Client: I have a nanobody designed against HypC, an archaeal hydrogenase assembly protein.

Target sequence: MCLAIPGKVVSIDKEKGFATVNYSGEQRKASTQLVEVKPGDYVIVQAQFIIQKIPKKEALEAIKVWQENEKK

Starting nanobody: QVQLQESGGGLVQAGGSLRLSCAASGRTSSINAMGWFRQAPGKEREFVATVVISNGKLVYADFVKGRFTLSRDNAKNMVYLQMNSLKPEDTAVYYCGAASRELSGGREYFIFYWGQGTQVTVSS

Predicted complex (target, then binder):
Amino acid sequence: MCLAIPGKVVSIDKEKGFATVNYSGEQRKASTQLVEVKPGDYVIVQAQFIIQKIPKKEALEAIKVWQENEKK
Amino acid sequence: QVQLQESGGGLVQAGGSLRLSCAASGRTSSINAMGWFRQAPGKEREFVATVVISNGKLVYADFVKGRFTLSRDNAKNMVYLQMNSLKPEDTAVYYCGAASRELSGGREYFIFYWGQGTQVTVSS
Repeated sequence: MCLAIPGKVVSIDKEKGFATVNYSGEQRKASTQLVEVKPGDYVIVQAQFIIQKIPKKEALEAIKVWQENEKK
Repeated sequence: QVQLQESGGGLVQAGGSLRLSCAASGRTSSINAMGWFRQAPGKEREFVATVVISNGKLVYADFVKGRFTLSRDNAKNMVYLQMNSLKPEDTAVYYCGAASRELSGGREYFIFYWGQGTQVTVSS
């Protein structure tokens, strides 16, 4: 089990209700059905749903910590 | 706070049908979205079909392609997944999932609750 890492919203498909979320160059889709977002927002995703929007400063700090501890 | 119980899984031949049921109990008034997810061995859990409770909007994963239909009981504590034209690729454990809105420290977030899962096996 891994802790959720924040991703950055890069684009939104409002008609289908999905956002494209970037994780260090890897992009994944996530539903916007629960949380309204815009490009540039930092988010937590679970089960392909955006479940939380978090402030940029906190997101960048979390991403940095995760990258420094990226070991199994 | 929210308990989910799935039923209706089983073994079926390719081309066949199954109907999955999910009953929610506990603090069901806090549920904002409910639906079905699946996980095959060695793969991540992926969404299959969900409904937003407040507006009734249904969303299906692309692989469904009209084969599955999500529906709700009028009491909104039950959701169903009618699965038709089943393929061996649909073999997975199917989980009912419900998203509940939480507010802590002035921040909104959602928590997913999960059932124990029901096995669907599609043989060729």

How does it sit?

Consultant: Numbering sequentially along each chain, CDR3 residues A99, F110 and F112 lie against a hydrophobic patch formed by the target's L34, V35, A47, F49 and I51, while R107 reaches the target's E58. CDR2 meets the target's Q33, and framework residues F37, F47 and W114 cover its A47 to F49 stretch. All structures and binding effects here are computed, not measured. Each candidate is compared with the parent sequence, the best design up to that point.

Client: The binder's F110 packs against the target's L34, V35 and I51, with a backbone hydrogen bond to I51. Would you keep F110V or drop it?

Consultant: Drop it; predicted binding suffers badly. No reliable pose emerges. Valine is probably too short to span those three hydrophobic residues.

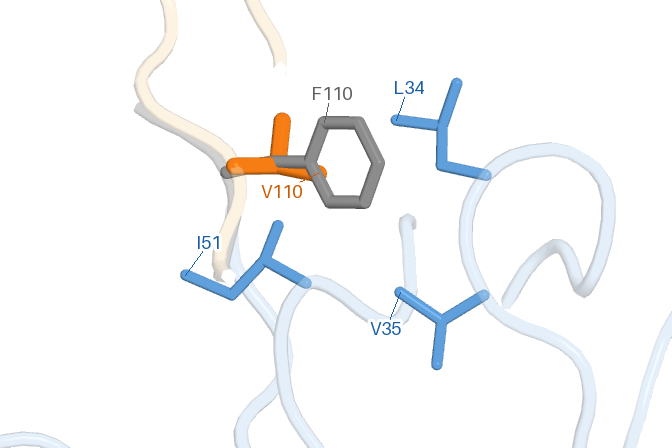
F110V beside the target's L34, V35 and I51, with the old side chain gray, the new one orange and target residues blue. Dashes in these pictures mark polar contacts in a single prediction; the text follows the consensus of the predictions, so the two can differ.

Client: L103, in CDR3, makes no lasting contact with the target. How would you categorise L103I?

Consultant: Affinity-enhancing, by prediction, so it enters the parent sequence. Isoleucine makes no lasting contact either, leaving the gain unexplained by the interface.

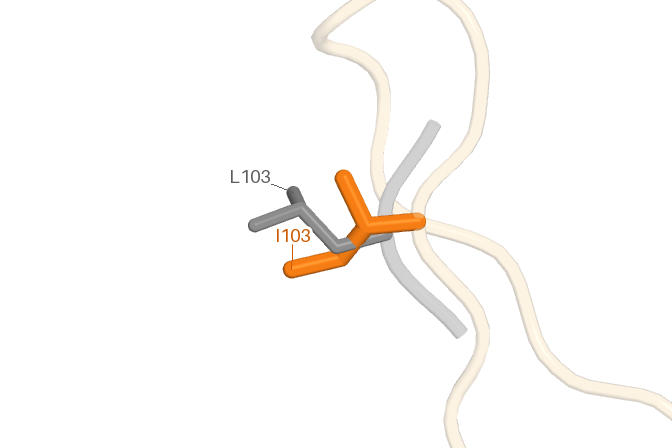
L103I, with no target residue near enough to draw.

Client: K57, in CDR2, only grazes the target's Q33. Should I worry about K57D?

Consultant: No, it seems to leave predicted binding alone. Aspartate gains a backbone hydrogen bond to Q33, but neither that nor the reversed charge appears to matter. The parent keeps lysine.

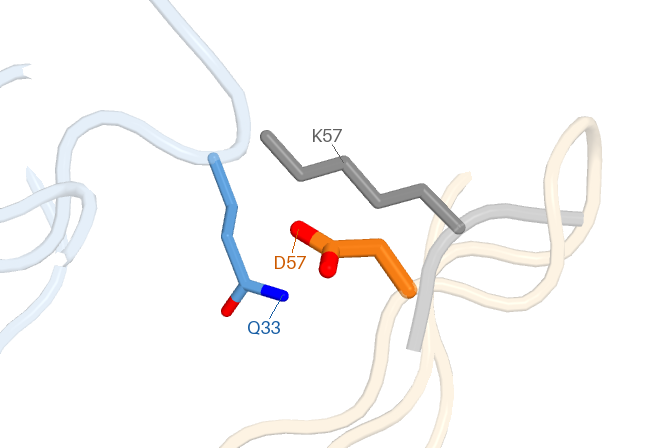
K57D with the target's Q33.

Client: The binder's A99 rests against the target's L34. Does A99V leave affinity intact?

Consultant: No, predicted affinity drops sharply, and the model cannot place the binder with confidence. There may be no room for a branched side chain here, so alanine stays.

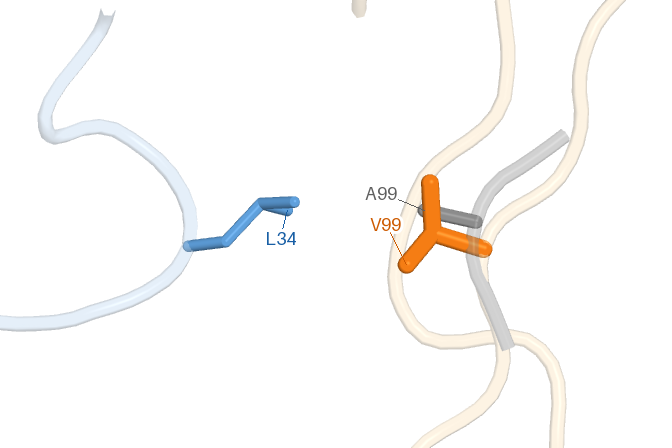
A99V with the target's L34.

Client: E108, in CDR3, brushes the target's Q52. Is E108Q likely to gain or lose affinity?

Consultant: It is predicted to lose affinity, so E108 stays. Glutamine also just brushes Q52, but the pose moves and the binder's R107 comes off the target's P55. The negative charge may help position the loop.

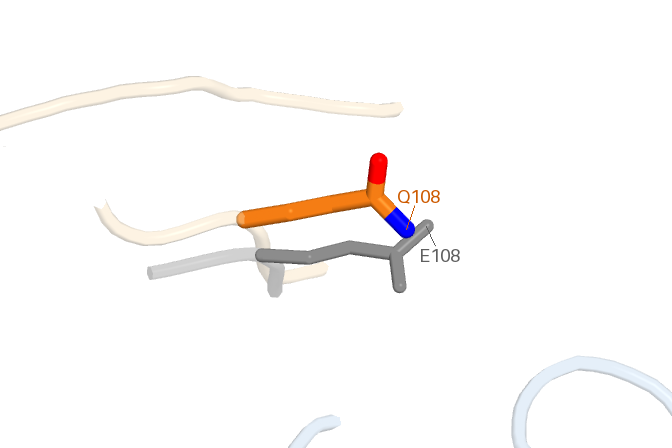
E108Q, with no target residue within drawing range.

Client: R107 itself lies against the target's P55 and forms a salt bridge with its E58. What's the binding outcome of R107S?

Consultant: A large predicted reduction. Serine holds no steady contact, presumably because it lacks both the reach and the positive charge needed to meet that glutamate. Arginine stays.

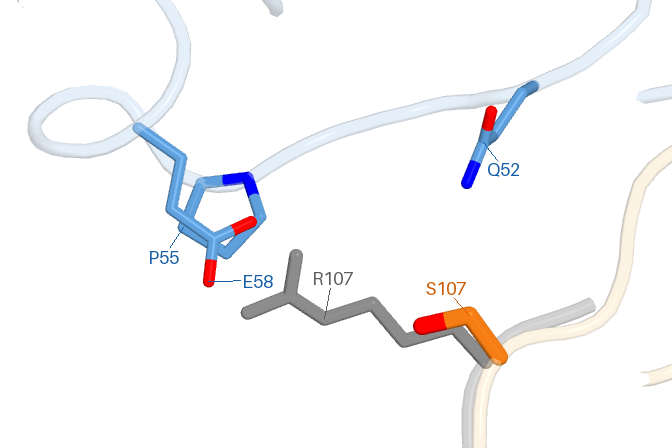
R107S with the target's Q52, P55 and E58.

Client: The binder's F112 sits among the target's L34, A47, F49 and I51. Keep F112M or drop it?

Consultant: Drop it; modelled binding suffers. Methionine packs only against the target's Q46. A flexible chain, though hydrophobic, seems a poor substitute for a flat ring on this patch.

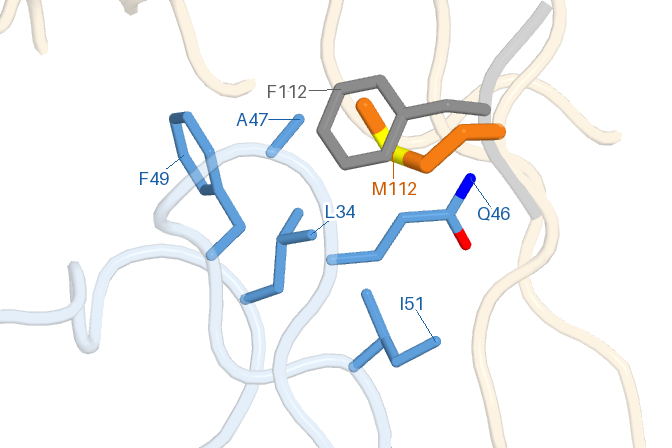
F112M with the target's L34, Q46, A47, F49 and I51.

Client: The binder's A33, in CDR1, hardly reaches the target's L34. Which category does A33L fall into?

Consultant: Affinity-enhancing in the prediction, and it joins the parent sequence. Leucine packs against the target's Q33, L34 and F49, probably filling hydrophobic space that alanine leaves empty.

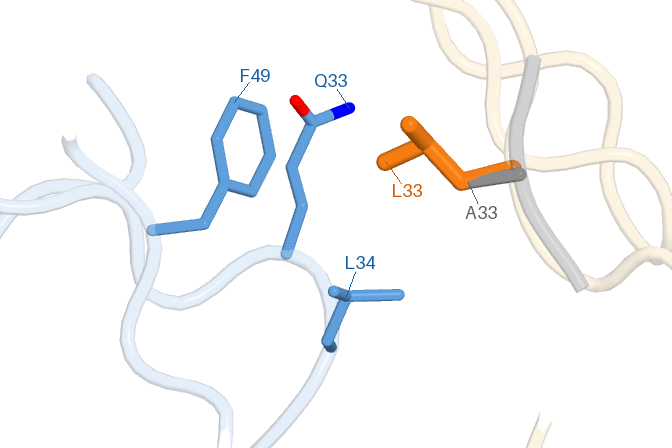
A33L with the target's Q33, L34 and F49.

Client: With that leucine against the target's Q33, L34 and F49, should I be concerned about L33F?

Consultant: Yes, binding is predicted to worsen. Phenylalanine touches the same residues, so the extra bulk reaches nothing new and may fit less comfortably. Leucine stays.

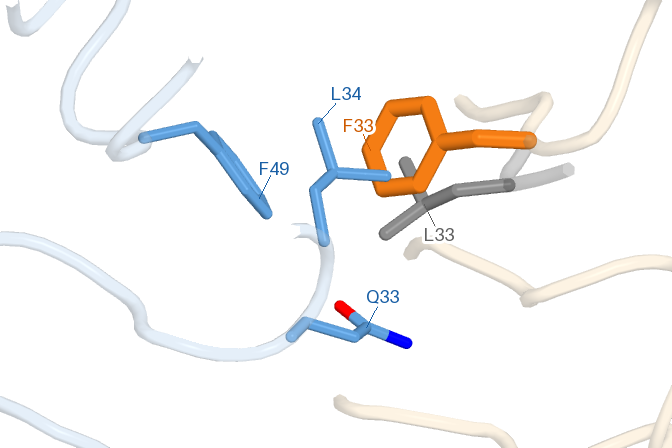
L33F with the target's Q33, L34 and F49.

Client: T50, in CDR2, hydrogen bonds to the target's Q33 and leans on its F49. Does affinity survive T50I?

Consultant: Yes, predicted affinity is intact, though without a gain the parent keeps threonine. Isoleucine retains F49 but loses the hydrogen bond, and the binder's L33 comes off the target's Q33. A more hydrophobic contact may offset those losses.

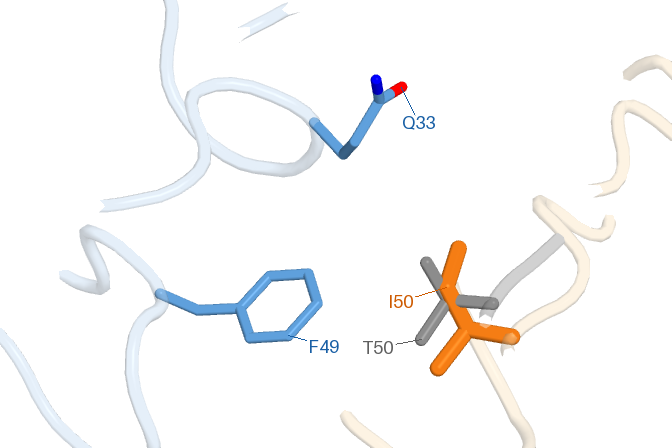
T50I with the target's Q33 and F49.

Client: One candidate combines T50I, V52L and Y109R. T50 has those same contacts, V52 in CDR2 meets the target's Q33, and Y109 in CDR3 meets its Q52. Gain or loss?

Consultant: A predicted gain, and all three carry forward. The binder's I50, L52 and R109 pack against the target's F49, Q33 and Q52 respectively. Position 50 loses its hydrogen bond, the binder's L33 leaves the target's Q33, and A99 and F112 leave the target's L34. These contacts don't explain the improvement. T50I alone is neutral in the model, which suggests the other changes matter, but neither can be singled out.

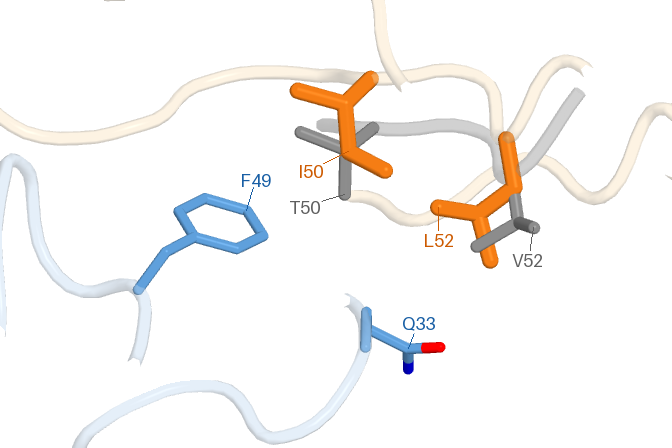
T50I and V52L with the target's Q33 and F49.

Client: The binder's F112 now contacts the target's Q46, F49 and I51. What comes of F112H?

Consultant: A steep reduction in predicted binding, with no dependable pose. Histidine keeps a ring, but a smaller, polar one that probably suits F49 and I51 poorly. It is not kept.

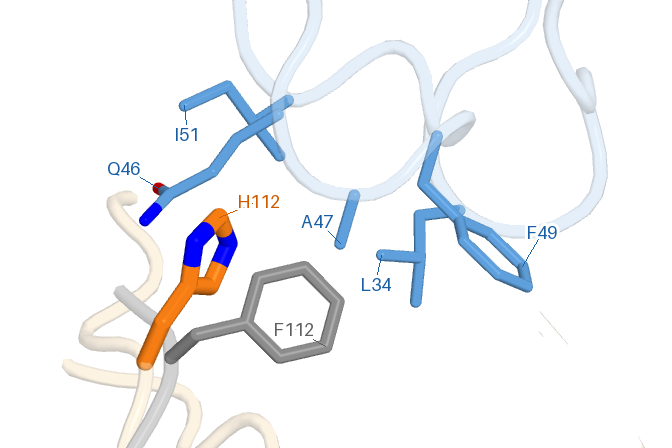
F112H laid onto the parent's pose, with the target's L34, Q46, A47, F49 and I51.

Client: From the same phenylalanine and contacts, would you keep F112Y?

Consultant: Drop it; computed binding suffers heavily. The pose shifts, with tyrosine hydrogen bonding to the target's S31 and packing against its S31, Q33 and F49, while the binder's F37 loses F49. The hydroxyl probably cannot fit the original site, and its new bond doesn't compensate.

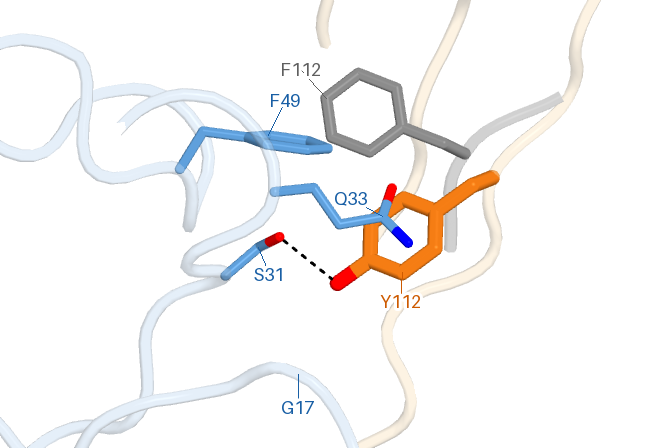
F112Y with the old binder laid onto the new pose, showing the target's G17, S31, Q33 and F49.

Client: The binder's L52 lies against the target's Q33. Where would you class L52G?

Consultant: Strongly affinity-reducing, as modelled, so leucine stays. Glycine scarcely reaches Q33, although the binder's A99 regains the target's L34. Removing the side chain likely leaves a gap and may loosen CDR2.

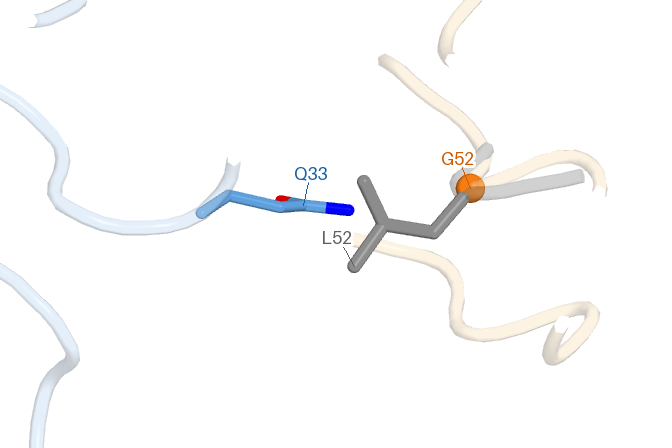
L52G with the target's Q33.

Client: The binder's L33 now touches the target's L34 and F49. Is L33Q cause for worry?

Consultant: Yes, binding is predicted to worsen greatly, and no trustworthy pose is found. Glutamine is close to leucine in size, so the likely problem is a polar amide against two hydrophobic residues. The parent is unchanged.

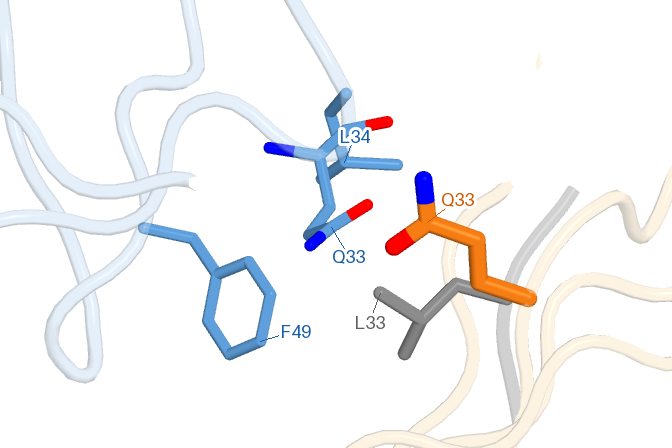
L33Q laid onto the parent's pose, with the target's Q33, L34 and F49.

Client: N32, in CDR1, skims the target's L34; the binder's L33 meets L34 and F49, and R109 meets the target's Q52. Do N32V, L33I and R109S together leave affinity intact?

Consultant: No, predicted affinity falls a long way, and none is kept. Each new residue retains its predecessor's partners, and the binder's A99 and F112 even regain the target's L34. The contacts don't account for the loss, and no single change can be blamed.

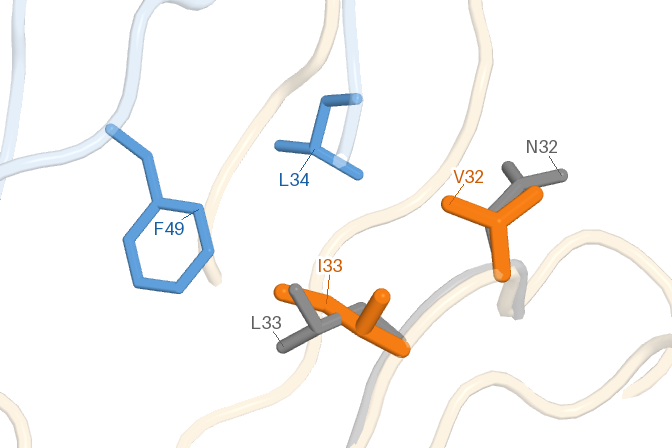
L33I and N32V with the target's L34 and F49.

Client: The binder's F110 still covers the target's L34, V35 and I51, with its backbone bond to I51. How do you assess F110L?

Consultant: It is expected to lose a great deal of affinity, so F110 stays. As with valine, no convincing pose appears. Hydrophobicity alone seems insufficient without a broad aromatic face.

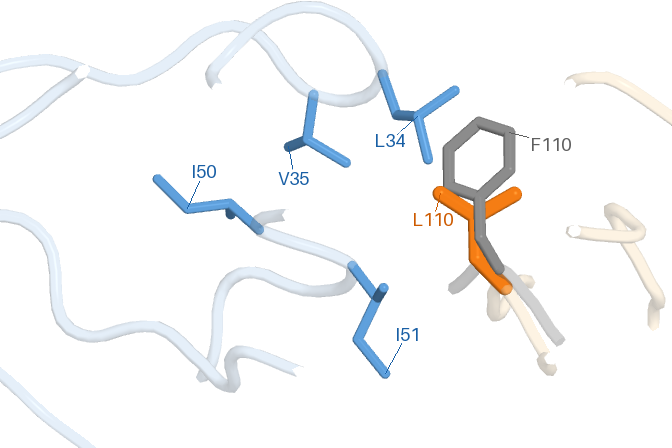
F110L with the target's L34, V35, I50 and I51.

Client: And the outcome of F110W, replacing that same ring?

Consultant: A predicted reduction, though milder than with valine or leucine. Tryptophan keeps the target's L34 and I51 and the backbone bond, and adds a hydrogen bond to the L34 backbone, but loses V35. An aromatic ring apparently preserves the pose, while phenylalanine fits better and stays.

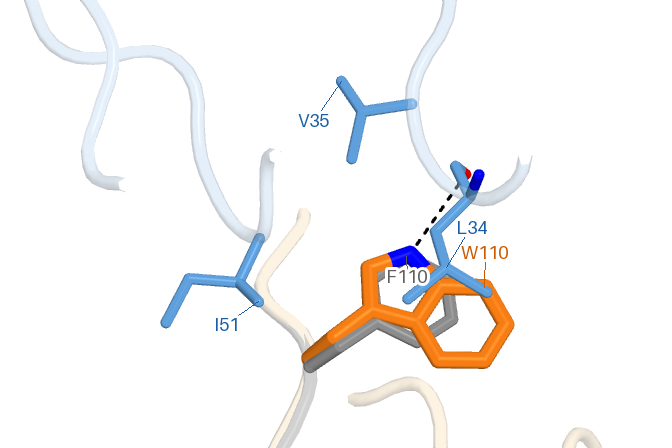
F110W with the target's L34, V35 and I51.

Client: V59, in CDR2, now makes only glancing contact with the target's Q33. Keep V59S or drop it?

Consultant: Either way; predicted binding hardly shifts, so the parent retains valine. Serine hydrogen bonds to Q33, but at the edge of the interface that may simply replace a bond to water.

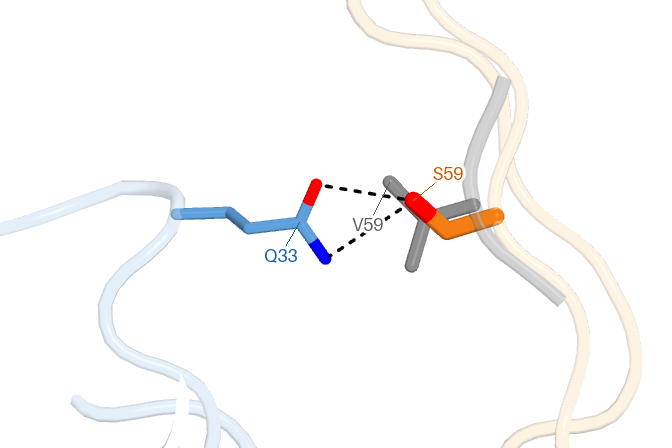
V59S with the target's Q33.

Client: Which design comes out best overall?

Consultant: The one carrying A33L, T50I, V52L, L103I and Y109R. It is predicted to bind far better than the start, with a confidently modelled interface that also includes a salt bridge from framework E44 to the target's R28.

Final nanobody: QVQLQESGGGLVQAGGSLRLSCAASGRTSSINLMGWFRQAPGKEREFVAIVLISNGKLVYADFVKGRFTLSRDNAKNMVYLQMNSLKPEDTAVYYCGAASREISGGRERFIFYWGQGTQVTVSS

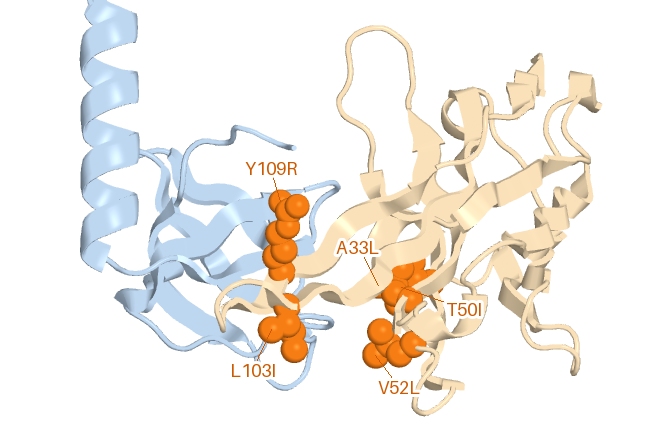
The final complex, with the target pale blue, the binder pale orange and side chains that differ from the start as orange spheres.

Client: So what does this target want from a binder?

Consultant: The predictions favor closely fitted hydrophobic cover over the target's L34, V35, F49 and I51. That means phenylalanine at binder positions 110 and 112, with the backbone bond from 110 to I51, leucine at 33, and a small alanine at 99. Framework F37, F47 and W114 complete the cover around the target's A47 to F49, though no candidate tests them.

Around that core, the predictions favor R107 paired with the target's E58, glutamate at binder position 108, and a side chain such as leucine at 52 against the target's Q33. The binder's I50 and R109 are supported only as part of a combination, and I103 helps without an evident contact.

They argue against polar groups at binder positions 33 and 112, smaller aliphatic residues at 110, extra bulk at 99, and anything as large as phenylalanine at 33 or tryptophan at 110. Added hydrogen bonds bring no predicted gain in these candidates; the shape of the hydrophobic fit appears to matter more.